# Mutating a minibinder against HypA

The target is hydrogenase maturation factor HypA from Poribacteria bacterium.

Target sequence: MHELSVAQEIARTVLRIASEKGAKGITRIEVEVGKLTFLGIDQLRFWLEACLEGTIGAGSKLVFREIDPVVRCRTCGYEGGIKEVEVDPALHLMLPSLECPTCGSTDVEIVSGRDCLIRRVELSI

Starting binder: GKIVTVDVYKNIGEENDKVIDLIIEVVEVLKDPKDKEKIKKVIDKAKDLIKEAKDSGDPNLVRFFQKILEVLEKIEAEN

The predicted pose of the binder on its target:
């Protein structure tokens, strides 16, 4: 269950930081969520709120920002975004086309958009 | 009380290489829908990932993989 385990790791990390700073509360947590993590933002928010319940992080404002994928083509040197492909309109299924939009090569490195990142926390000291 | 901002910049969670690999393979099937061996292998991989996601209690991944499986089975049936 990756939303729950991600939420648990976020909570553990921000509470450790708060403890190290001698904080009395956590008022805001900012998280960047790469689209290629396929994390459900609503589920992640739900679990993170649950994980913070009964801690100094309870009631913290949770801010999630989705990050679009960026690739680097090893074949032609393109670096930038990717296209989405509508795989089946009846299923409303869009997939990232993990190929170079310039040359069509699938030999690409994913530079960003595949990670979940704690960007910043605000503490009440 | 004072409010202090701490920049963290910490990556959370494991890499999702299996999901990304599946997406790459699905796109390859879409580009060559006549490659029946490839379609069968990707269908089997999707079924395995559905089982793993169910076992780990991950309903968003189950739903996502099930949509992919449905598309792959349509392509297989059309060929």
């Amino acid at each position: 269950m990756h939303e729950l385990s991600v939420a648990q790791e976020i909570a553990r990390t921000v509470l450790r930081i708060a403890s190290e700073k001698g904080a009395k509360g956590i008022t805001r947590i900012e998280v960047e969520v790469g689209k290629l993590t396929f994390l459900g933002i609503d589920q992640l928010r739900f679990w993170l709120e649950a994980c913070l319940e009964g801690t100094i992080g309870a009631g913290s404002k949770l801010v999630f920002r989705e990050i679009d994928p960026v690739v680097r083509c090893r074949t032609c040197g393109y670096e930038g975004g990717i296209k989405e492909v509508e795989v089946d309109p009846a299923l409303h299924l869009m997939l990232p086309s993990l190929e170079c939009p310039t040359c069509g090569s699938t030999d690409v490195e994913i530079v960003s958009g595949r990670d979940c990142l704690i960007r910043r926390v605000e503490l009440s000291i | 009380g004072k409010i202090v901002t701490v920049d963290v910049y910490k990556n959370i969670g494991e890499e999702n290489d299996k999901v990304i690999d599946l997406i790459i393979e699905v796109v390859e099937v879409l580009k060559d829908p006549k490659d029946k061996e490839k379609i069968k292998k990707v269908i089997d991989k999707a079924k395995d990932l559905i089982k793993e996601a169910k076992d780990s209690g991950d309903p968003n991944l189950v739903r996502f993989f099930q949509k992919i499986l449905e598309v792959l089975e349509k392509i297989e049936a059309e060929n």

All structures and binding outcomes here are computed predictions, with no measured affinities behind them.

## Round 1: V4E

Binder Val4, in the first strand, pairs its backbone with target Leu123 and rests against Ile125. With glutamate here, computed binding is essentially unchanged, and the starting design remains the baseline. Glu4 keeps both contacts and adds a salt bridge to target Lys21, which may only repay the cost of taking the charges partly out of water.

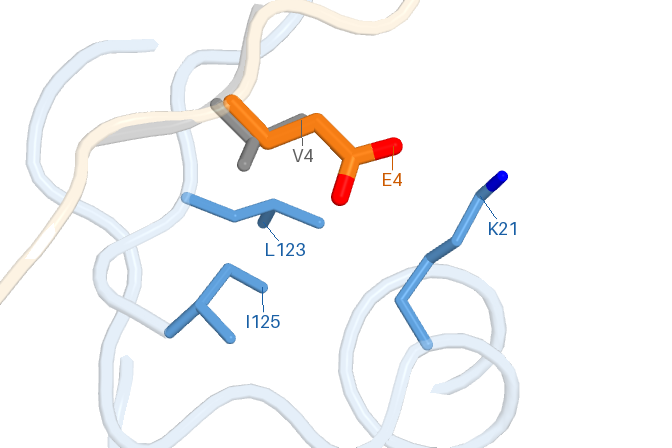
V4E beside target Lys21, Leu123 and Ile125, with the old side chain gray, the new one orange and target residues blue. In every panel, a dashed line is a polar contact in that particular model; the text goes by what most predictions agree on, which may be fewer bonds.

## Round 2: E14H

Binder Glu14, in the second strand, has no lasting contact with the target. The histidine variant is predicted to bind more tightly and becomes the baseline. His14 lies against target Thr37, and binder Asn16 gains a hydrogen bond to the backbone of target Arg114. The ring's packing may help, as may removing a negative charge near target Asp115.

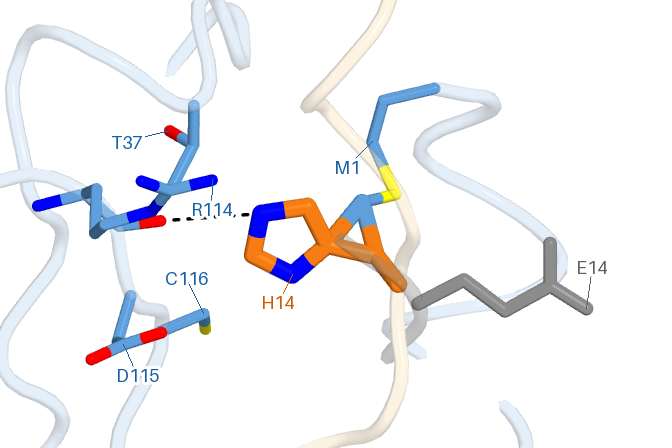
E14H with target Thr37, Arg114 and Asp115.

## Round 3: V8M

Binder Val8, between the strands, nestles among target Ile17, Ile118, Arg120 and Val121 and pairs its backbone with Arg119. Methionine leaves predicted binding about level and is not kept. Met8 holds the backbone bond and both isoleucines but leaves the other two neighbors, so extra length seems to offer little.

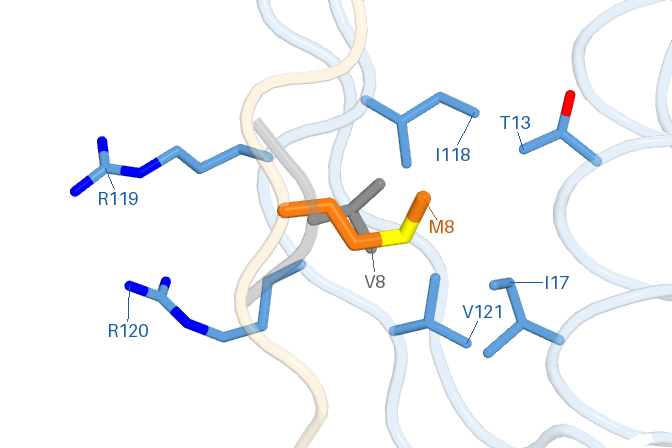
V8M among target Ile17, Ile118, Arg120 and Val121.

## Round 4: V8F+K10F+I68W

Alongside Val8 in its largely hydrophobic site, two more binder residues change. Lys10 pairs its backbone with target Ile118 near Arg16, and Ile68, in the third helix, grazes target Leu93 and Leu95. Computed binding goes down, and the baseline stands.

Binder Phe8 meets target Ile17, Ile118 and Val121, Phe10 meets target Thr13 and Ile118, and Trp68 reaches target Leu95. Binder Tyr9 loses its backbone bond to target Ile118, so the added bulk may disturb strand pairing, though no single mutation can be blamed.

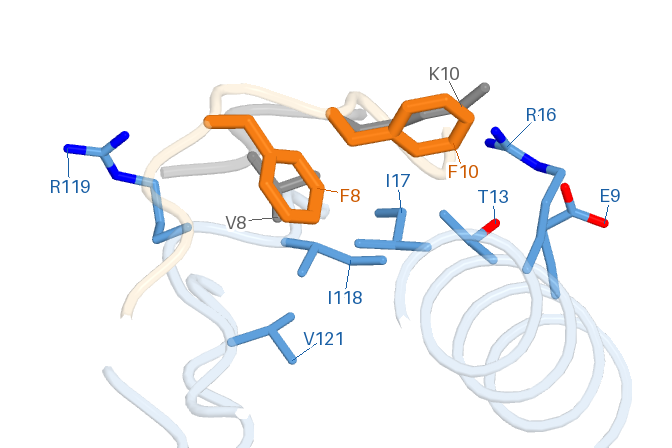
V8F and K10F with target Thr13, Ile17, Ile118 and Val121.

## Round 5: L30I

Binder Leu30, in the first helix, touches target Val87. Isoleucine is predicted to bind about as well, so the baseline keeps leucine. Ile30 touches the same valine, suggesting that either branching pattern serves here.

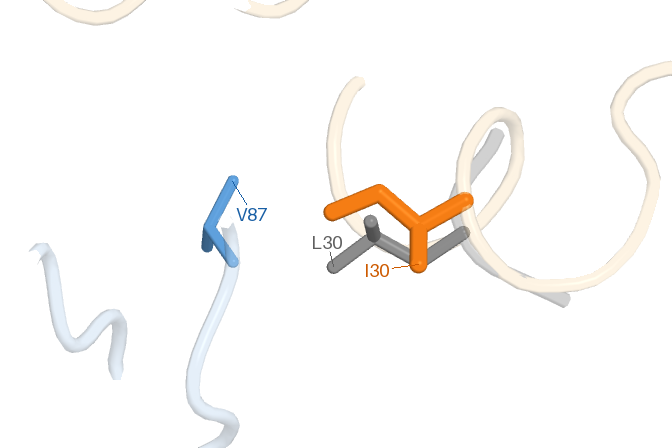
L30I next to target Val87.

## Round 6: E70I

Binder Glu70, in the third helix, leans on target Leu91. Computed binding holds steady with isoleucine, which is not carried forward. The same contact persists, and making it more hydrophobic apparently adds little.

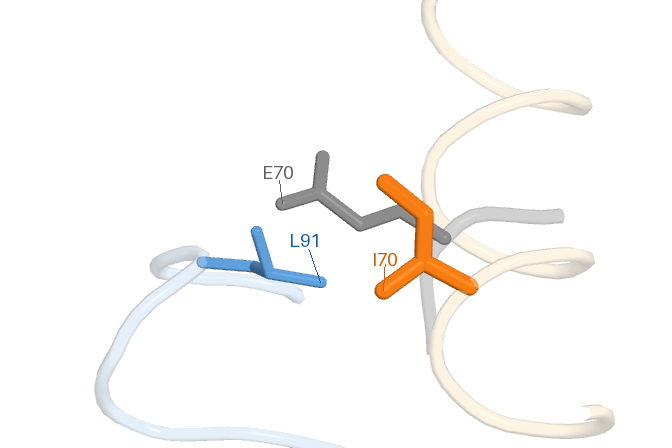
E70I next to target Leu91.

## Round 7: K74G

Binder Lys74, further along that helix, forms a salt bridge with target Asp88. Glycine makes no appreciable difference to predicted binding, and the baseline stays. Gly74 has no stable target contact, so the bridge probably contributes little, as is common for ion pairs exposed to water.

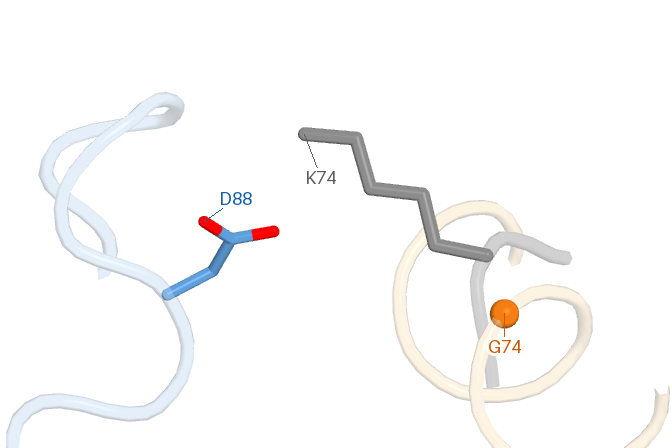
K74G near target Asp88.

## Round 8: K10D+I12F+I24Y

Binder Lys10 sits near the like charge of target Arg16. Binder Ile12 fits among target Val6, Glu9, Ile10, Cys116 and Ile118, while Ile24, in the binder's first helix, touches target Leu98. The combination is predicted to weaken binding and is dropped.

Asp10 forms a salt bridge with target Arg16 and Tyr24 retains the leucine contact, but Phe12 loses target Val6. Binder Tyr9 also loses a backbone bond to target Arg119. The phenyl ring may be too large for its site, although its effect is not isolated.

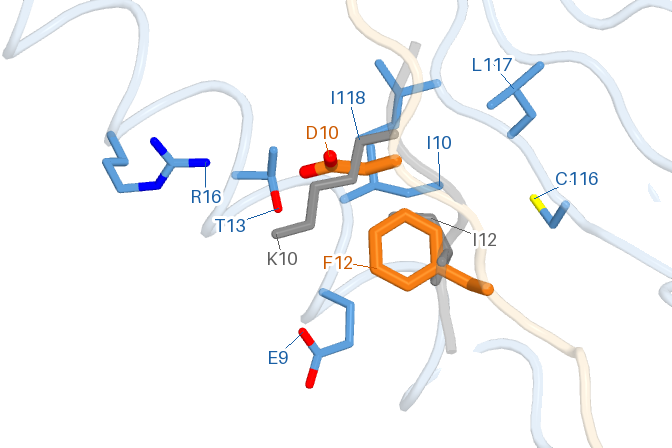
I12F and K10D with target Glu9, Ile10, Arg16 and Ile118.

## Round 9: Y9N+I12V+G13A

All three positions lie in the binder's second strand. Tyr9 covers target Leu117 and Arg119, Ile12 fills the site just described, and Gly13 only brushes target Glu9. Computed binding goes up, and all three mutations join His14 in the baseline.

Asn9 keeps its backbone pairing and adds a hydrogen bond to target Arg119. Val12 retains all of the isoleucine's contacts, and Ala13 gains a backbone bond to target Cys116. Nearby, binder Lys10 forms a salt bridge with target Glu9. Better strand pairing is a plausible reason, with the credit belonging to the set.

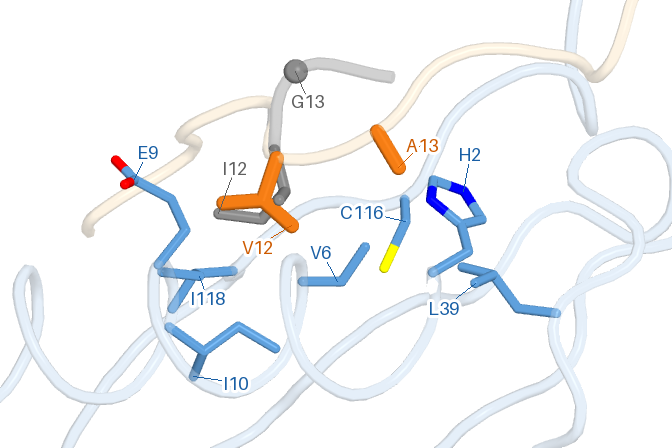
I12V and G13A with target Val6, Glu9, Ile10 and Cys116.

## Round 10: V4E

On the new baseline, binder Val4 still contacts target Leu123 and Ile125. Glutamate again leaves computed binding much the same and is set aside. The salt bridge to target Lys21 reappears, supporting the idea that this pair brings little net benefit.

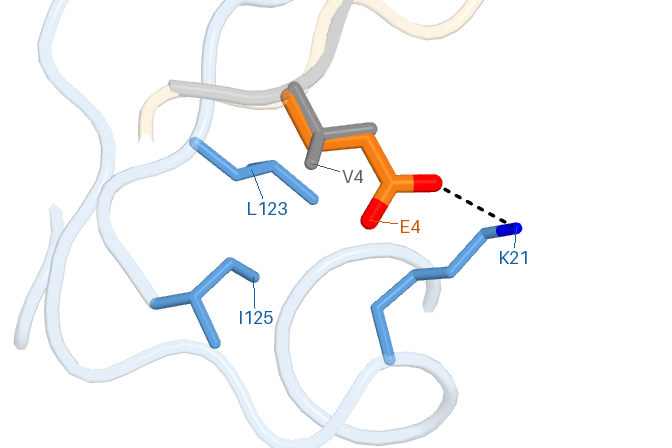
V4E with target Lys21, Leu123 and Ile125.

## Round 11: K10L+I23V+K31I

Binder Lys10 now bridges to target Glu9 and hydrogen-bonds to Thr13. In the binder's first helix, Ile23 contacts target Phe38, Leu95 and Pro96, and Lys31 bridges to target Glu99. This variant is predicted to bind more weakly, so the baseline is retained.

Leu10 touches target Thr13, Val23 no longer reaches target Phe38, and Ile31 scarcely meets target Glu99. Both salt bridges are gone. Either the lost charge pairing or the reduced packing could account for the decline.

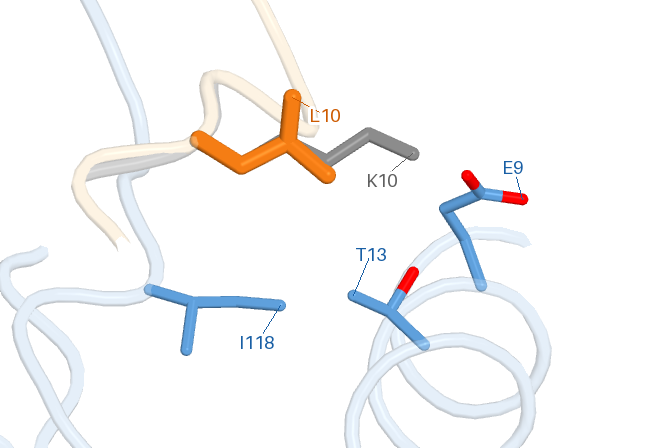
K10L with target Glu9, Thr13 and Ile118.

## Round 12: E15Y

Binder Glu15, in the loop after the second strand, touches target Leu36 and forms a salt bridge with Arg114, close to the like charge of target Asp115. Tyrosine is predicted to weaken binding and is not adopted.

Tyr15 keeps the packing but loses the bridge, and binder Asn16 loses a backbone bond to target Leu36. The missing charge or a loop displaced by the ring may outweigh any relief from repulsion.

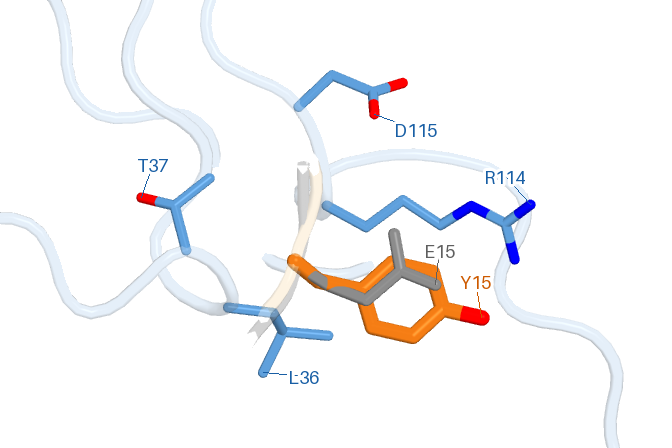
E15Y with target Leu36, Arg114 and Asp115.

## Round 13: F64Y

Binder Phe64, in the third helix, lies against target Leu93 and Leu95. With tyrosine, computed binding goes up, and the mutation enters the baseline.

Tyr64 contacts target Phe38 and Leu93 and hydrogen-bonds to the backbone of Met94. The hydroxyl probably adds a polar anchor while the ring continues to cover hydrophobic surface. Elsewhere, binder Ala13 gains contact with target Met1, and binder His14 bonds to target Arg114 as binder Glu15 gives up its salt bridge, so that bridge appears dispensable here.

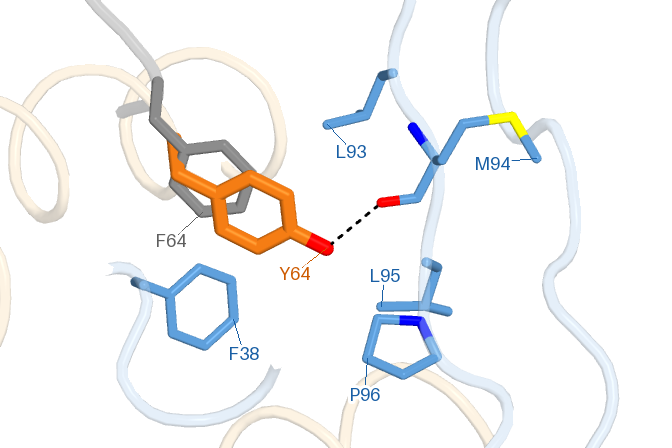
F64Y with target Phe38, Leu93, Met94 and Leu95.

## Round 14: N11E

Binder Asn11, in the second strand, touches and hydrogen-bonds to target Asp115. The glutamate variant is predicted to bind far more weakly and is discarded. Glu11 stays against the aspartate without the hydrogen bond. Replacing a donor with a negative charge likely creates repulsion in the middle of the paired strand.

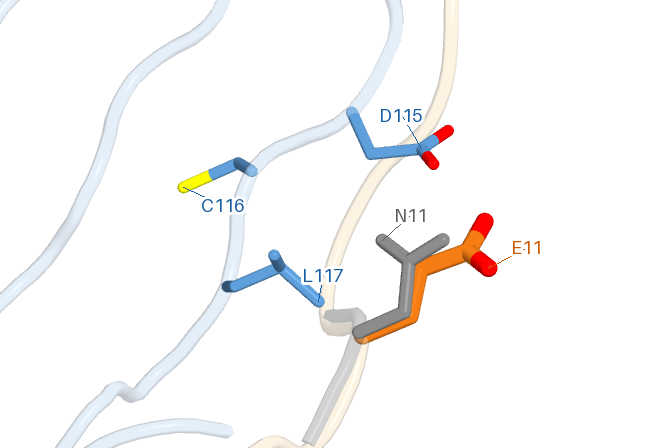
N11E with target Asp115, Cys116 and Leu117.

## Round 15: V27F

Binder Val27, in the first helix, rests on target Ser97 and Glu99. Phenylalanine sends computed binding down, and valine stays.

Phe27 spreads across target Val85, Val87, Leu95, Pro96 and Ser97, while binder Ala13 and His14 lose target Met1 and Arg114, respectively. Accommodating the ring may shift the binder at a cost that the wider packing cannot repay.

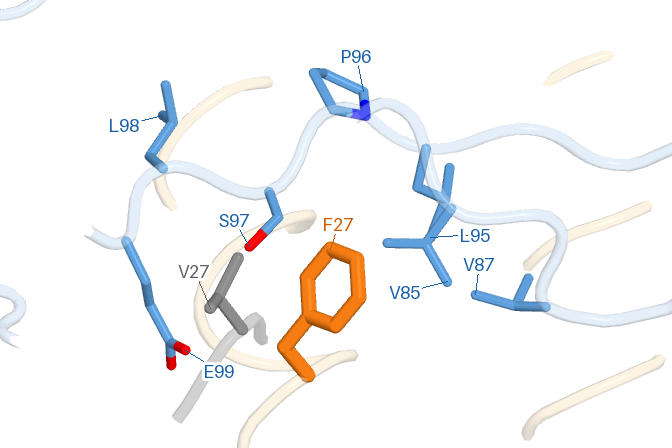
V27F with target Val85, Val87, Leu95, Pro96 and Ser97.

## Round 16: S56E

Binder Ser56, in the second helix, makes no persistent target contact. Glutamate is predicted to weaken binding, leaving the baseline as it is. Glu56 merely skims target Met1, which does not explain the result. Binder Ala13 and His14 lose the same contacts as in the previous round, but the link to this mutation is unclear.

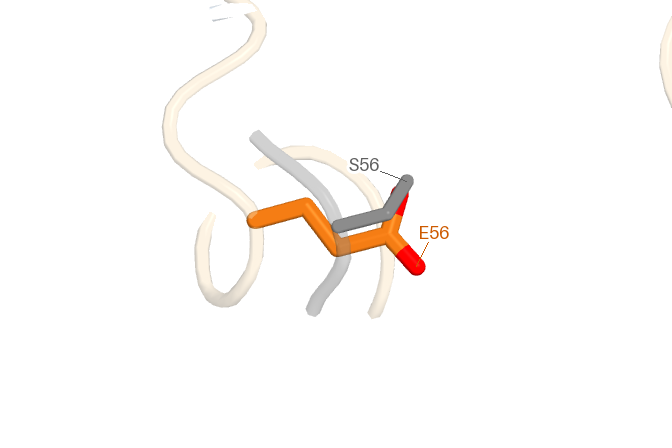
S56E, with no target residue close enough to draw.

## The final design

The best design is the baseline from round 13, carrying Y9N+I12V+G13A+E14H+F64Y. It is predicted to bind far more tightly than the start, and its interface is modelled with confidence.

Final binder: GKIVTVDVNKNVAHENDKVIDLIIEVVEVLKDPKDKEKIKKVIDKAKDLIKEAKDSGDPNLVRYFQKILEVLEKIEAEN

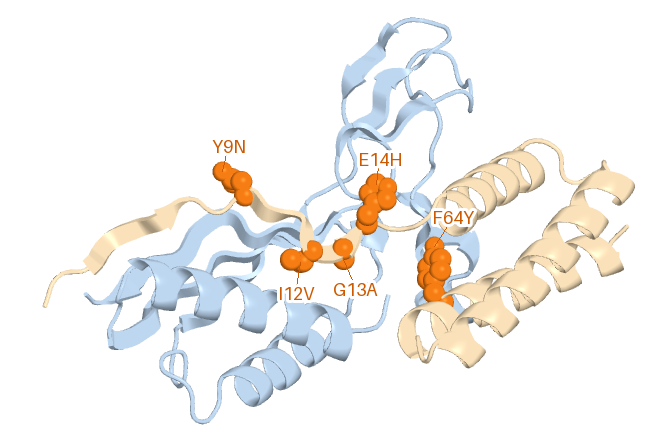
The final complex, with the target pale blue, the binder pale orange and the side chains that differ from the start as orange spheres.

## What HypA wants from a binder

The predictions favor extended backbone pairing between binder residues 2 to 15 and the target stretch from Arg114 to Ile125. Along the binder strands, compact hydrophobic side chains suit positions 8 and 12, and lysine at 10 complements target Glu9. Position 11 favors a neutral hydrogen-bond donor facing target Asp115. Histidine is preferred to glutamate at 14, while Asn9, Val12 and Ala13 are supported as a group.

The binder's helices cover a hydrophobic patch around target Phe38 and Leu93 to Leu98. Here the best model uses aliphatic residues at binder positions 19, 23, 24, 26 and 27, with tyrosine at 64 to combine ring packing with a bond to the target backbone.

Above all, the predictions argue against glutamate at binder position 11. They also disfavor tyrosine at 15, phenylalanine at 27, glutamate at 56, and the tested combinations that add rings at 8, 10 or 12 or remove Lys10 and Lys31. The substitutions tried at 4, 30, 70 and 74 leave computed binding about the same, so an extra salt bridge or a more hydrophobic contact does not by itself make a better design.